# A minibinder for an AraC-type DNA-binding protein from Fodinibius

The target is an AraC-type DNA-binding protein from Fodinibius, and the sequence used may be a single domain of it. The binding site is mostly helical and mixes hydrophobic side chains with acidic and basic ones.

Target sequence: MNKQRQLASIGEALSILQDEVCHIITVQYWAQAVGYECSKKFSNVFRNEFGKRPQPVLISFRTRKAIALVRKSNLSNYEIAQKLKLRNEKGLYQFVKEQTGHSPTAIQNMVASDYQRLQKRLCNKISE

The starting binder has 63 residues, forming three helices and a tail loop: MSIIERIKRFLKRFSRKTYKYLKRIVSRLESRIGPKIAKKLLRILDRIHFLRVIMNFDVDDID

Structure prediction before any mutation:
């Protein structure tokens, strides 16, 4: 296969991330999955096309996945951490707390209206 | 309702399935409309899809 045919367009970047959010844990992995050898070039093309740097978008997707697993799955915090390739339960706590302001337990126990408000805030944050 | 919420509701109708379908149609039309126009249309679809994903917290697939 020639290199032009192997490179996904930058437009495929979001579809690839959506499909592989638990495996694409860094911008480098995301760049590789799209077909870029250099993560710096990937980031420049991504920003030029979408007006956002890839790192905040990646973190947003990982955050969305983390809180969805906390809220909707029967997985323990240990299993969620392993699925997201975080070091351990403390790593999941730190990630979720830093990104949302809430612990995993708080998110699990939120009433639905508060959870929906959190989801909107996270989307609005990245849309700024 | 805010302008942002109106945009989110509009973008929800642009599902990921619809986005992929429209990209395939544009790709098939390349021979008739030319590669320049096709690339422009694909870029527009990609940007609409990006806005949908960013502005809608609809992560139904936990895979």
């Amino acid at each position: 296969m020639n290199k032009q045919r192997q490179l996904a367009s930058i437009g495929e970047a979001l579809s690839i991330l959506q499909d592989e959010v638990c495996h694409i844990i860094t911008v480098q992995y995301w760049a590789q999955a799209v077909g870029y050898e250099c993560s710096k070039k990937f980031s420049n093309v991504f920003r030029n096309e979408f007006g956002k740097r890839p790192q905040p978008v990646l973190i947003s997707f990982r955050t969305r996945k983390a809180i969805a697993l906390v809220r909707k799955s029967n997985l323990s915090n240990y299993e969620i951490a392993q699925k997201l390739k975080l070091r351990n339960e403390k790593g999941l706590y730190q990630f979720v707390k830093e990104q949302t302001g809430h612990s995993p337990t708080a998110i699990q126990n939120m009433v639905a209206s508060d959870y929906q408000r959190l989801q909107k805030r996270l989307c609005n944050k990245i849309s700024e | 309702m805010s302008i942002i919420e109106r945009i989110k509701r509009f973008l929800k109708r642009f599902s990921r399935k619809t986005y992929k379908y429209l990209k395939r149609i544009v790709s098939r039309l390349e021979s008739r409309i030319g590669p320049k126009i096709a690339k422009k249309l694909l870029r527009i679809l990609d940007r609409i899809h990006f806005l949908r994903v960013i502005m809608n917290f609809d992560v139904d697939d936990i895979d």

All structures and outcomes here are computed predictions, and none has been tested experimentally. Each mutant is built on the parent, the best design so far, and compared with it.

## The rim and center of the site

The first mutant changes binder arginine 43 to tyrosine, replacing a helix 3 residue that forms a salt bridge with target Glu49. It underperforms the parent in silico and cannot be placed reliably on the target. Losing the charge pair is a plausible cause.

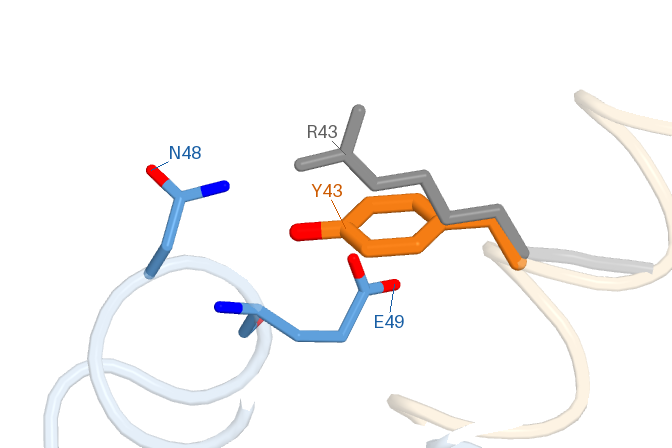
Arginine 43 to tyrosine near target Asn48 and Glu49, with the old side chain gray, the new one orange and target residues blue. Throughout, dashed lines are the polar contacts of just the one model drawn; the text follows the consensus of the predictions, so the two can differ.

In helix 1, isoleucine 4 to arginine alters a residue that only grazes target Asn124. The mutation is predicted to stabilize the complex and is kept. Arg4 hydrogen-bonds to Asn124 and lies against target Lys120, so a long polar side chain seems to suit this edge.

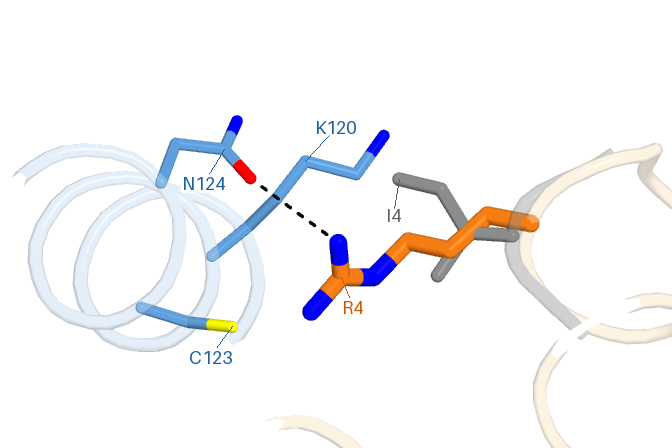
Isoleucine 4 to arginine near target Lys120, Cys123 and Asn124.

Binder Val53, in helix 3, rests against target Leu14, Gln18 and Phe61. With valine 53 to threonine, the mutant underperforms in silico. Of those contacts only Leu14 remains. The two side chains are similar in size, which suggests that a hydroxyl is unwelcome on this hydrophobic patch.

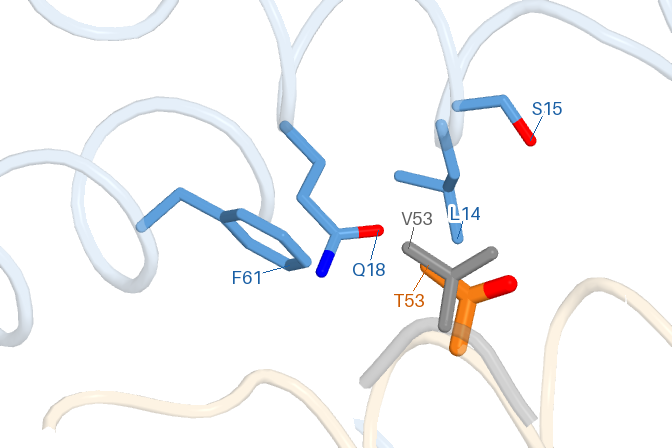
Valine 53 to threonine among target Leu14, Ser15, Gln18 and Phe61.

Arginine 16 to tryptophan replaces a helix 2 residue that pairs with target Glu12 and Asp19 and touches Ser15. This is predicted to destabilize the complex greatly, and no dependable binding mode emerges. A bulky neutral ring probably cannot stand in for a positive charge between carboxylates.

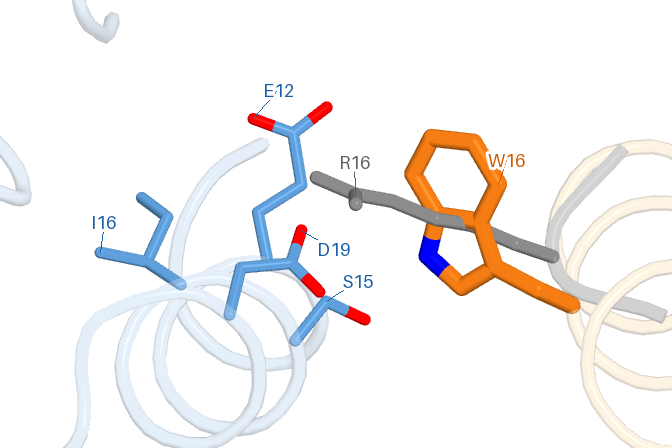
Arginine 16 to tryptophan near target Glu12, Ser15 and Asp19.

## The tail and the neighboring helices

In the tail, binder Val59 contacts target Ala68. Changing valine 59 to proline gives a mutant that outperforms in silico and becomes the parent. Pro59 sits against target Arg64, and binder Asp60 now reaches target Lys72 and Tyr115, although binder Ile54 loses its hydrogen bond to Arg64. Proline may help by stiffening the loop.

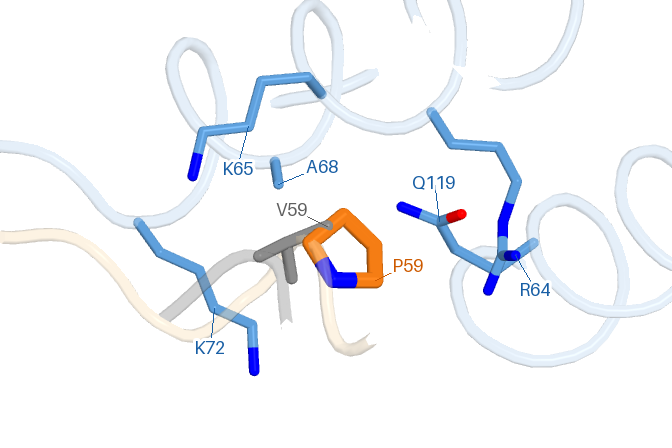
Valine 59 to proline near target Arg64, Lys65 and Ala68.

The next mutant combines lysine 23 to isoleucine, serine 27 to valine and arginine 47 to glutamine. In the parent, Lys23 contacts target Ala8, Ser27 brushes target Gln4, and Arg47 hydrogen-bonds to the target backbone at Asn48 and Glu49 while leaning on target Phe50. The mutant underperforms badly in silico. Val27 settles against Gln4, but Ile23 hardly reaches Ala8 and Gln47 keeps only the Glu49 bond. Shortening the basic side chains may be the cost, though the effects cannot be separated.

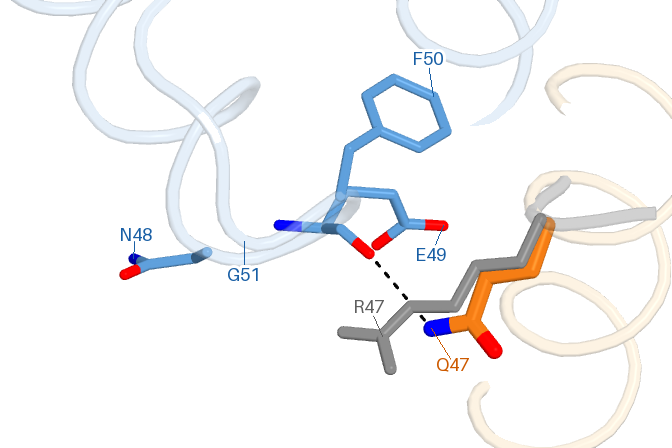
Arginine 47 to glutamine beside target Asn48, Glu49 and Phe50.

Phenylalanine 57 to methionine changes a tail residue nestled against target Gln18, Phe61 and Arg64. The result is a large predicted destabilization of the complex. Met57 finds no lasting contact and the binder shifts, suggesting that the flat, rigid ring anchors the tail.

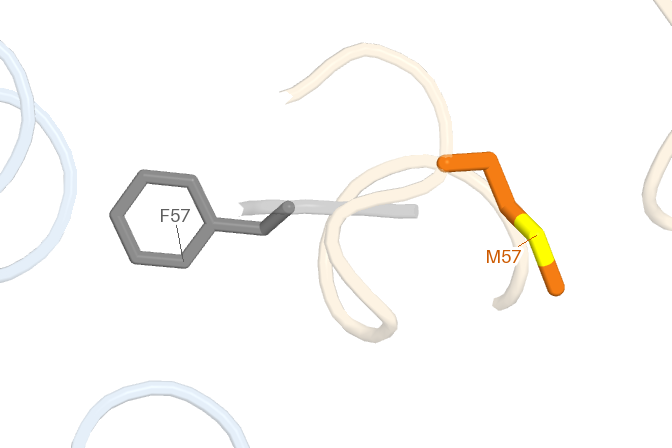
Phenylalanine 57 to methionine, with no target residue close enough to draw.

Aspartate 46 to arginine comes paired with phenylalanine 50 to tyrosine. Binder Asp46 touches target Gly11 and the like-charged Glu49, while binder Phe50 contacts target Leu14, Phe46, Phe50 and Lys52. In silico, this mutant underperforms by a wide margin. Arg46 does form a salt bridge with Glu49, and Tyr50 hydrogen-bonds to the backbone of target Ile126. However, binder Tyr19 and Arg47 lose their backbone bonds to target Gly11 and Glu49, so the new interactions may displace existing ones.

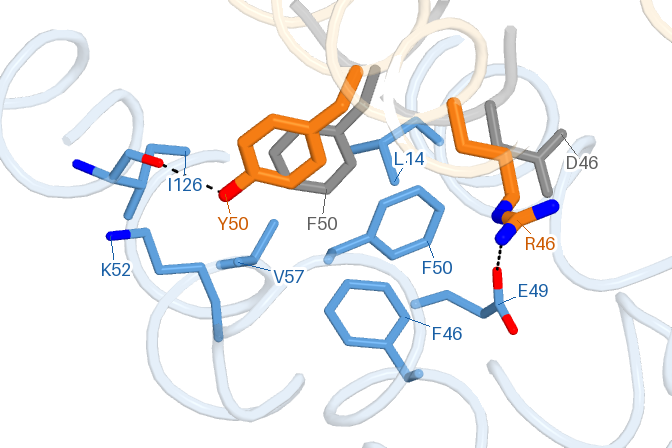
Phenylalanine 50 to tyrosine and aspartate 46 to arginine near target Leu14, Glu49 and Ile126.

Another mutant carries leucine 42 to tyrosine, isoleucine 54 to phenylalanine and proline 59 to tryptophan. Leu42 skims target Gln4 and Glu49, Ile54 meets target Leu14, Ile126 and Ser127, and Pro59 touches target Arg64. Together the mutations are predicted to destabilize the complex severely. Each ring finds target partners: Gln4 for Tyr42, Phe61 and Cys123 among others for Phe54, and Phe61 and Lys65 for Trp59. Yet the tail lets go of target Tyr115 and Ala68, perhaps pushed aside by the added bulk.

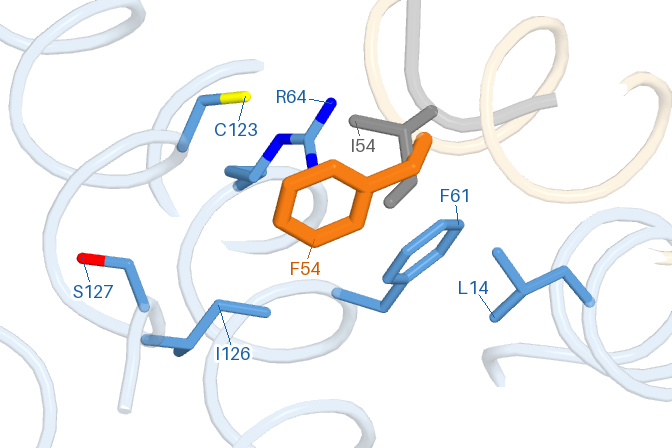
Isoleucine 54 to phenylalanine among target Leu14, Phe61, Cys123 and Ile126.

## The face around Glu12 and Ser15

Lysine 20 to arginine and lysine 39 to arginine both preserve charge. Binder Lys20 is at the limit of contact with target Glu12, and Lys39 lies near target Lys3, another positive residue. The double mutant outperforms in silico and is carried forward. Arg20 forms a salt bridge with Glu12 and Arg39 with target Glu49, probably thanks to arginine's longer reach and broader charged group.

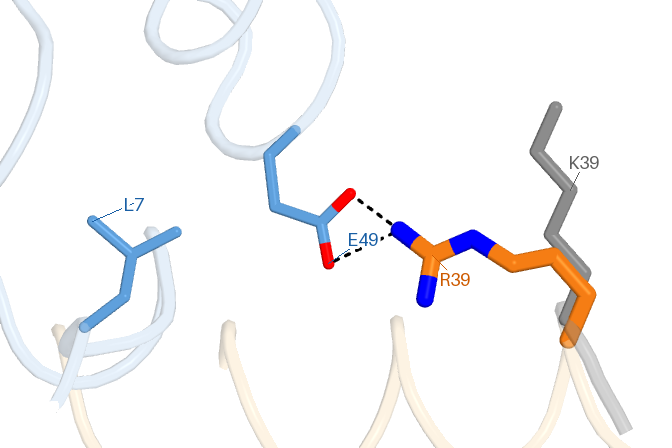
Lysine 39 to arginine near target Leu7 and Glu49.

Histidine 49 to tyrosine is tried with isoleucine 54 to valine. His49 hydrogen-bonds to target Ser15, and Ile54 contacts target Leu14, Ile126 and Ser127. This pair is predicted to stabilize the complex, and both mutations stay. Tyr49 rests on Ser15, which now hydrogen-bonds to binder Arg16, while Val54 fits against target Phe61 and Ile126. Helix 3 may sit more snugly, but either mutation could be responsible.

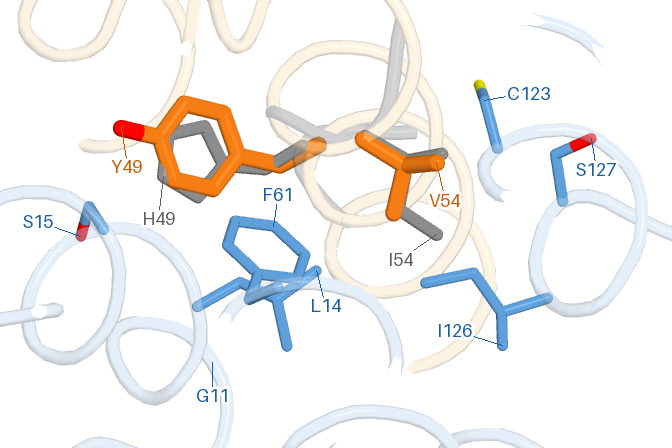
Isoleucine 54 to valine and histidine 49 to tyrosine near target Ser15, Phe61 and Ile126.

Tyrosine 49 to histidine, a reversion at the Ser15 contact, is combined with isoleucine 62 to glutamate, at a tail residue touching target Leu69, Lys72 and Ser73. The mutant underperforms in silico. His49 takes back the Ser15 hydrogen bond from binder Arg16, and Glu62 has no stable partner. Either change might account for the drop.

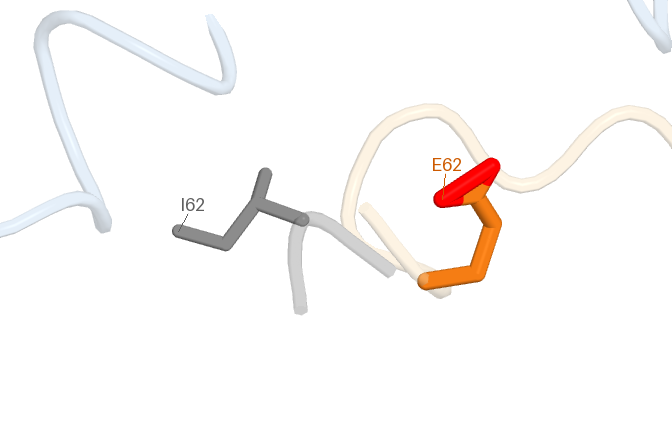
Isoleucine 62 to glutamate, with no target residue within drawing range.

Next come arginine 16 to tyrosine, tyrosine 19 to asparagine and tyrosine 49 to phenylalanine. Arg16 binds target Glu12, Ser15 and Asp19, Tyr19 hydrogen-bonds to the backbone of target Gly11, and Tyr49 covers Ser15. A strong destabilization of the complex is predicted, with the binder's placement uncertain. Removing Arg16 could be enough, given the tryptophan result.

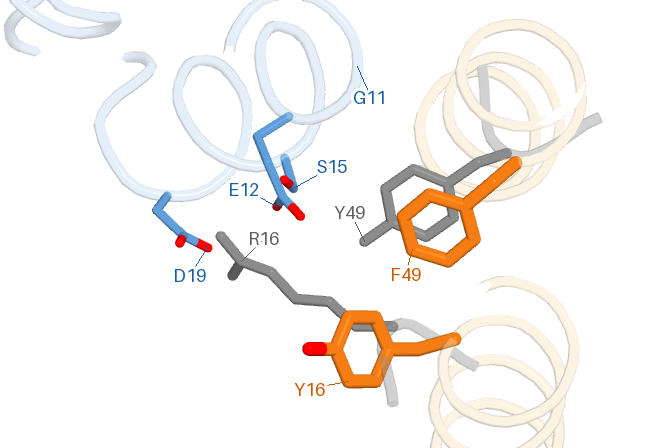
Arginine 16 to tyrosine and tyrosine 49 to phenylalanine near target Glu12, Ser15 and Asp19.

## The Leu14 patch and its borders

Arginine 4 to glutamate, arginine 47 to tryptophan and valine 53 to leucine are made together. On the target, Arg4 contacts Lys120 and Asn124, Arg47 the stretch from Asn48 to Phe50, and Val53 Leu14, Ser15 and Gln18. The mutant heavily underperforms in silico and yields no trustworthy pose. The arginines' hydrogen bonds are probably missed, but no single mutation can be blamed.

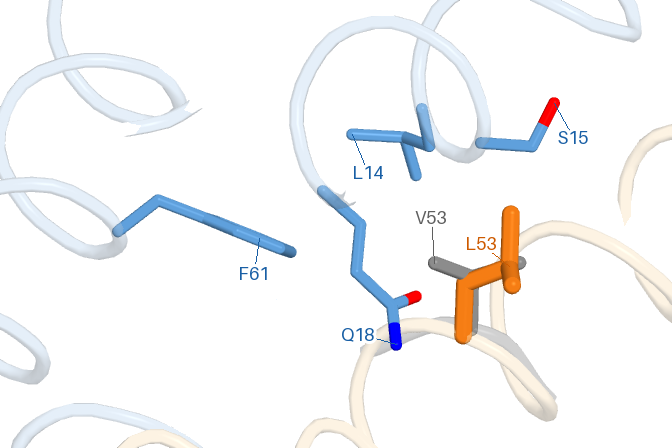
Valine 53 to leucine among target Leu14, Ser15, Gln18 and Phe61.

Aspartate 46 to leucine removes the negative charge beside target Gly11 and Glu49, and valine 53 to methionine lengthens the side chain facing target Leu14, Ser15 and Gln18. They are predicted to destabilize the complex substantially. Leu46 touches target Glu49 and Phe50, and Met53 keeps valine's partners, but binder Arg4 and Arg16 lose their hydrogen bonds to target Asn124 and Ser15. The larger residues may disturb how the helices sit.

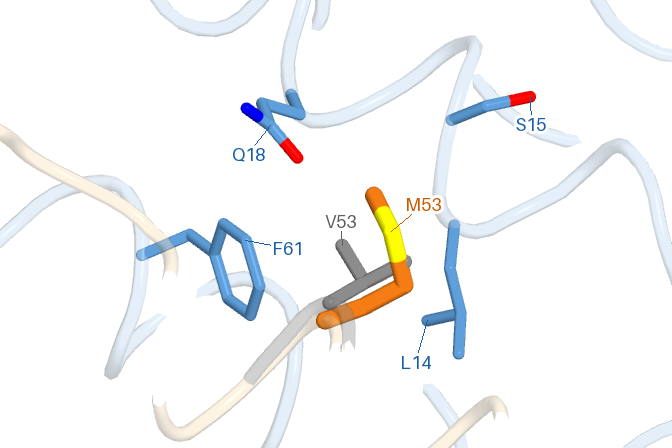
Valine 53 to methionine near target Leu14, Ser15, Gln18 and Phe61.

The following mutant has phenylalanine 50 to tyrosine, aspartate 61 to lysine and isoleucine 62 to glutamate. Binder Phe50 occupies the patch around target Leu14, Asp61 makes a backbone hydrogen bond with target Lys65, and Ile62 contacts target Leu69, Lys72 and Ser73. It outperforms in silico and replaces the parent. Tyr50 keeps most of the ring's packing and hydrogen-bonds to the backbone of target Ile126, Lys61 retains the backbone bond, and Glu62 just grazes Lys72. The tyrosine bond is a plausible but unisolated source of the gain. In hindsight, the earlier losses involving Tyr50 and Glu62 may owe more to Arg46 and His49.

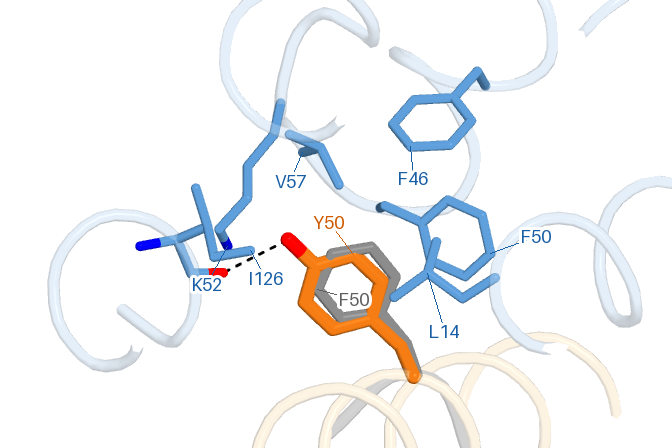
Phenylalanine 50 to tyrosine among target Leu14, Phe46, Phe50, Lys52 and Ile126.

Aspartate 46 to arginine, tyrosine 49 to histidine and tyrosine 50 to serine all fall in helix 3. On the target, Asp46 faces Gly11 and Glu49, Tyr49 faces Ser15, and Tyr50 spans Leu14 to Ile126. The mutant underperforms drastically in silico, without a credible docked position. Serine presumably leaves the hydrophobic patch unfilled, though both other mutations also appeared in earlier losses.

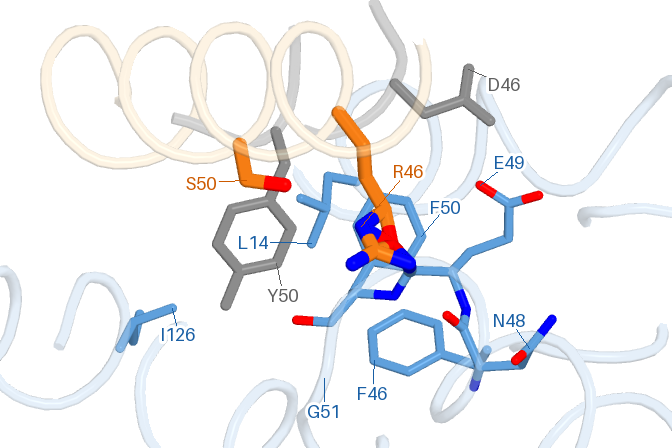
Tyrosine 50 to serine and aspartate 46 to arginine near target Leu14, Glu49 and Ile126.

Arginine 16 to isoleucine alters the partner of target Glu12, Ser15 and Asp19, while aspartate 46 to glutamate extends the acid next to target Gly11 and Glu49. The combination is predicted to destabilize the complex. Ile16 scarcely reaches Glu12 and Ser15, and Glu46 remains close to the like-charged Glu49. The lost salt bridges are again a likely contributor.

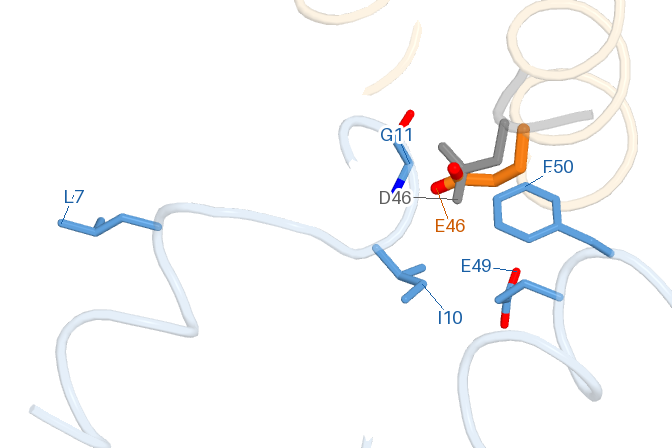
Aspartate 46 to glutamate near target Gly11, Glu49 and Phe50.

## What the target wants

The best design carries Arg4, Arg20, Arg39, Tyr49, Tyr50, Val54, Pro59, Lys61 and Glu62. It far outperforms the start in silico, with a confidently modelled interface.

Final sequence: MSIRERIKRFLKRFSRKTYRYLKRIVSRLESRIGPKIARKLLRILDRIYYLRVVMNFDPDKED

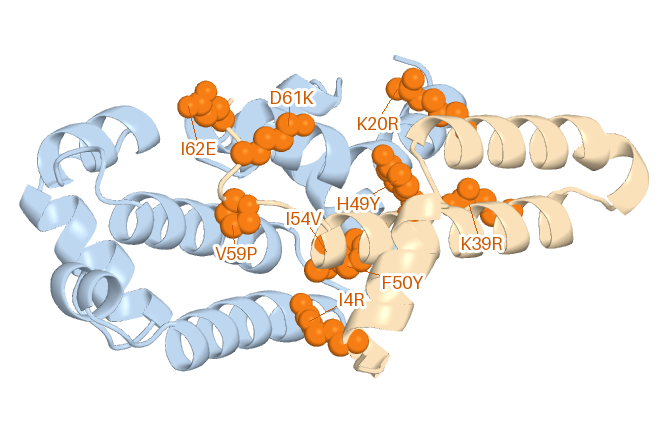
The final complex, with the target pale blue, the binder pale orange and side chains that differ from the start as orange spheres.

The predictions favor arginines around the rim: binder positions 16 and 20 for target Glu12, with 16 also reaching Asp19, 39 and 43 for Glu49, 47 for the nearby backbone, and 4 for Asn124. At the center, they favor an aromatic ring at binder position 50 over target Leu14, compact valines at 53 and 54 against target Phe61, and tyrosines at 19 and 49 over target Gly11 and Ser15. In the tail, they favor Phe57 against target Phe61 and Arg64, followed by Pro59. Several of these preferences rest on combined mutants.

The predictions argue against removing the charge at binder positions 16 or 43, losing the ring at 57, or making 53 polar. Extra bulk at 53 or 54 appears only in losing combinations. So does every replacement of binder Asp46, so its apparent charge conflict with target Glu49 is not in itself a reason to change it.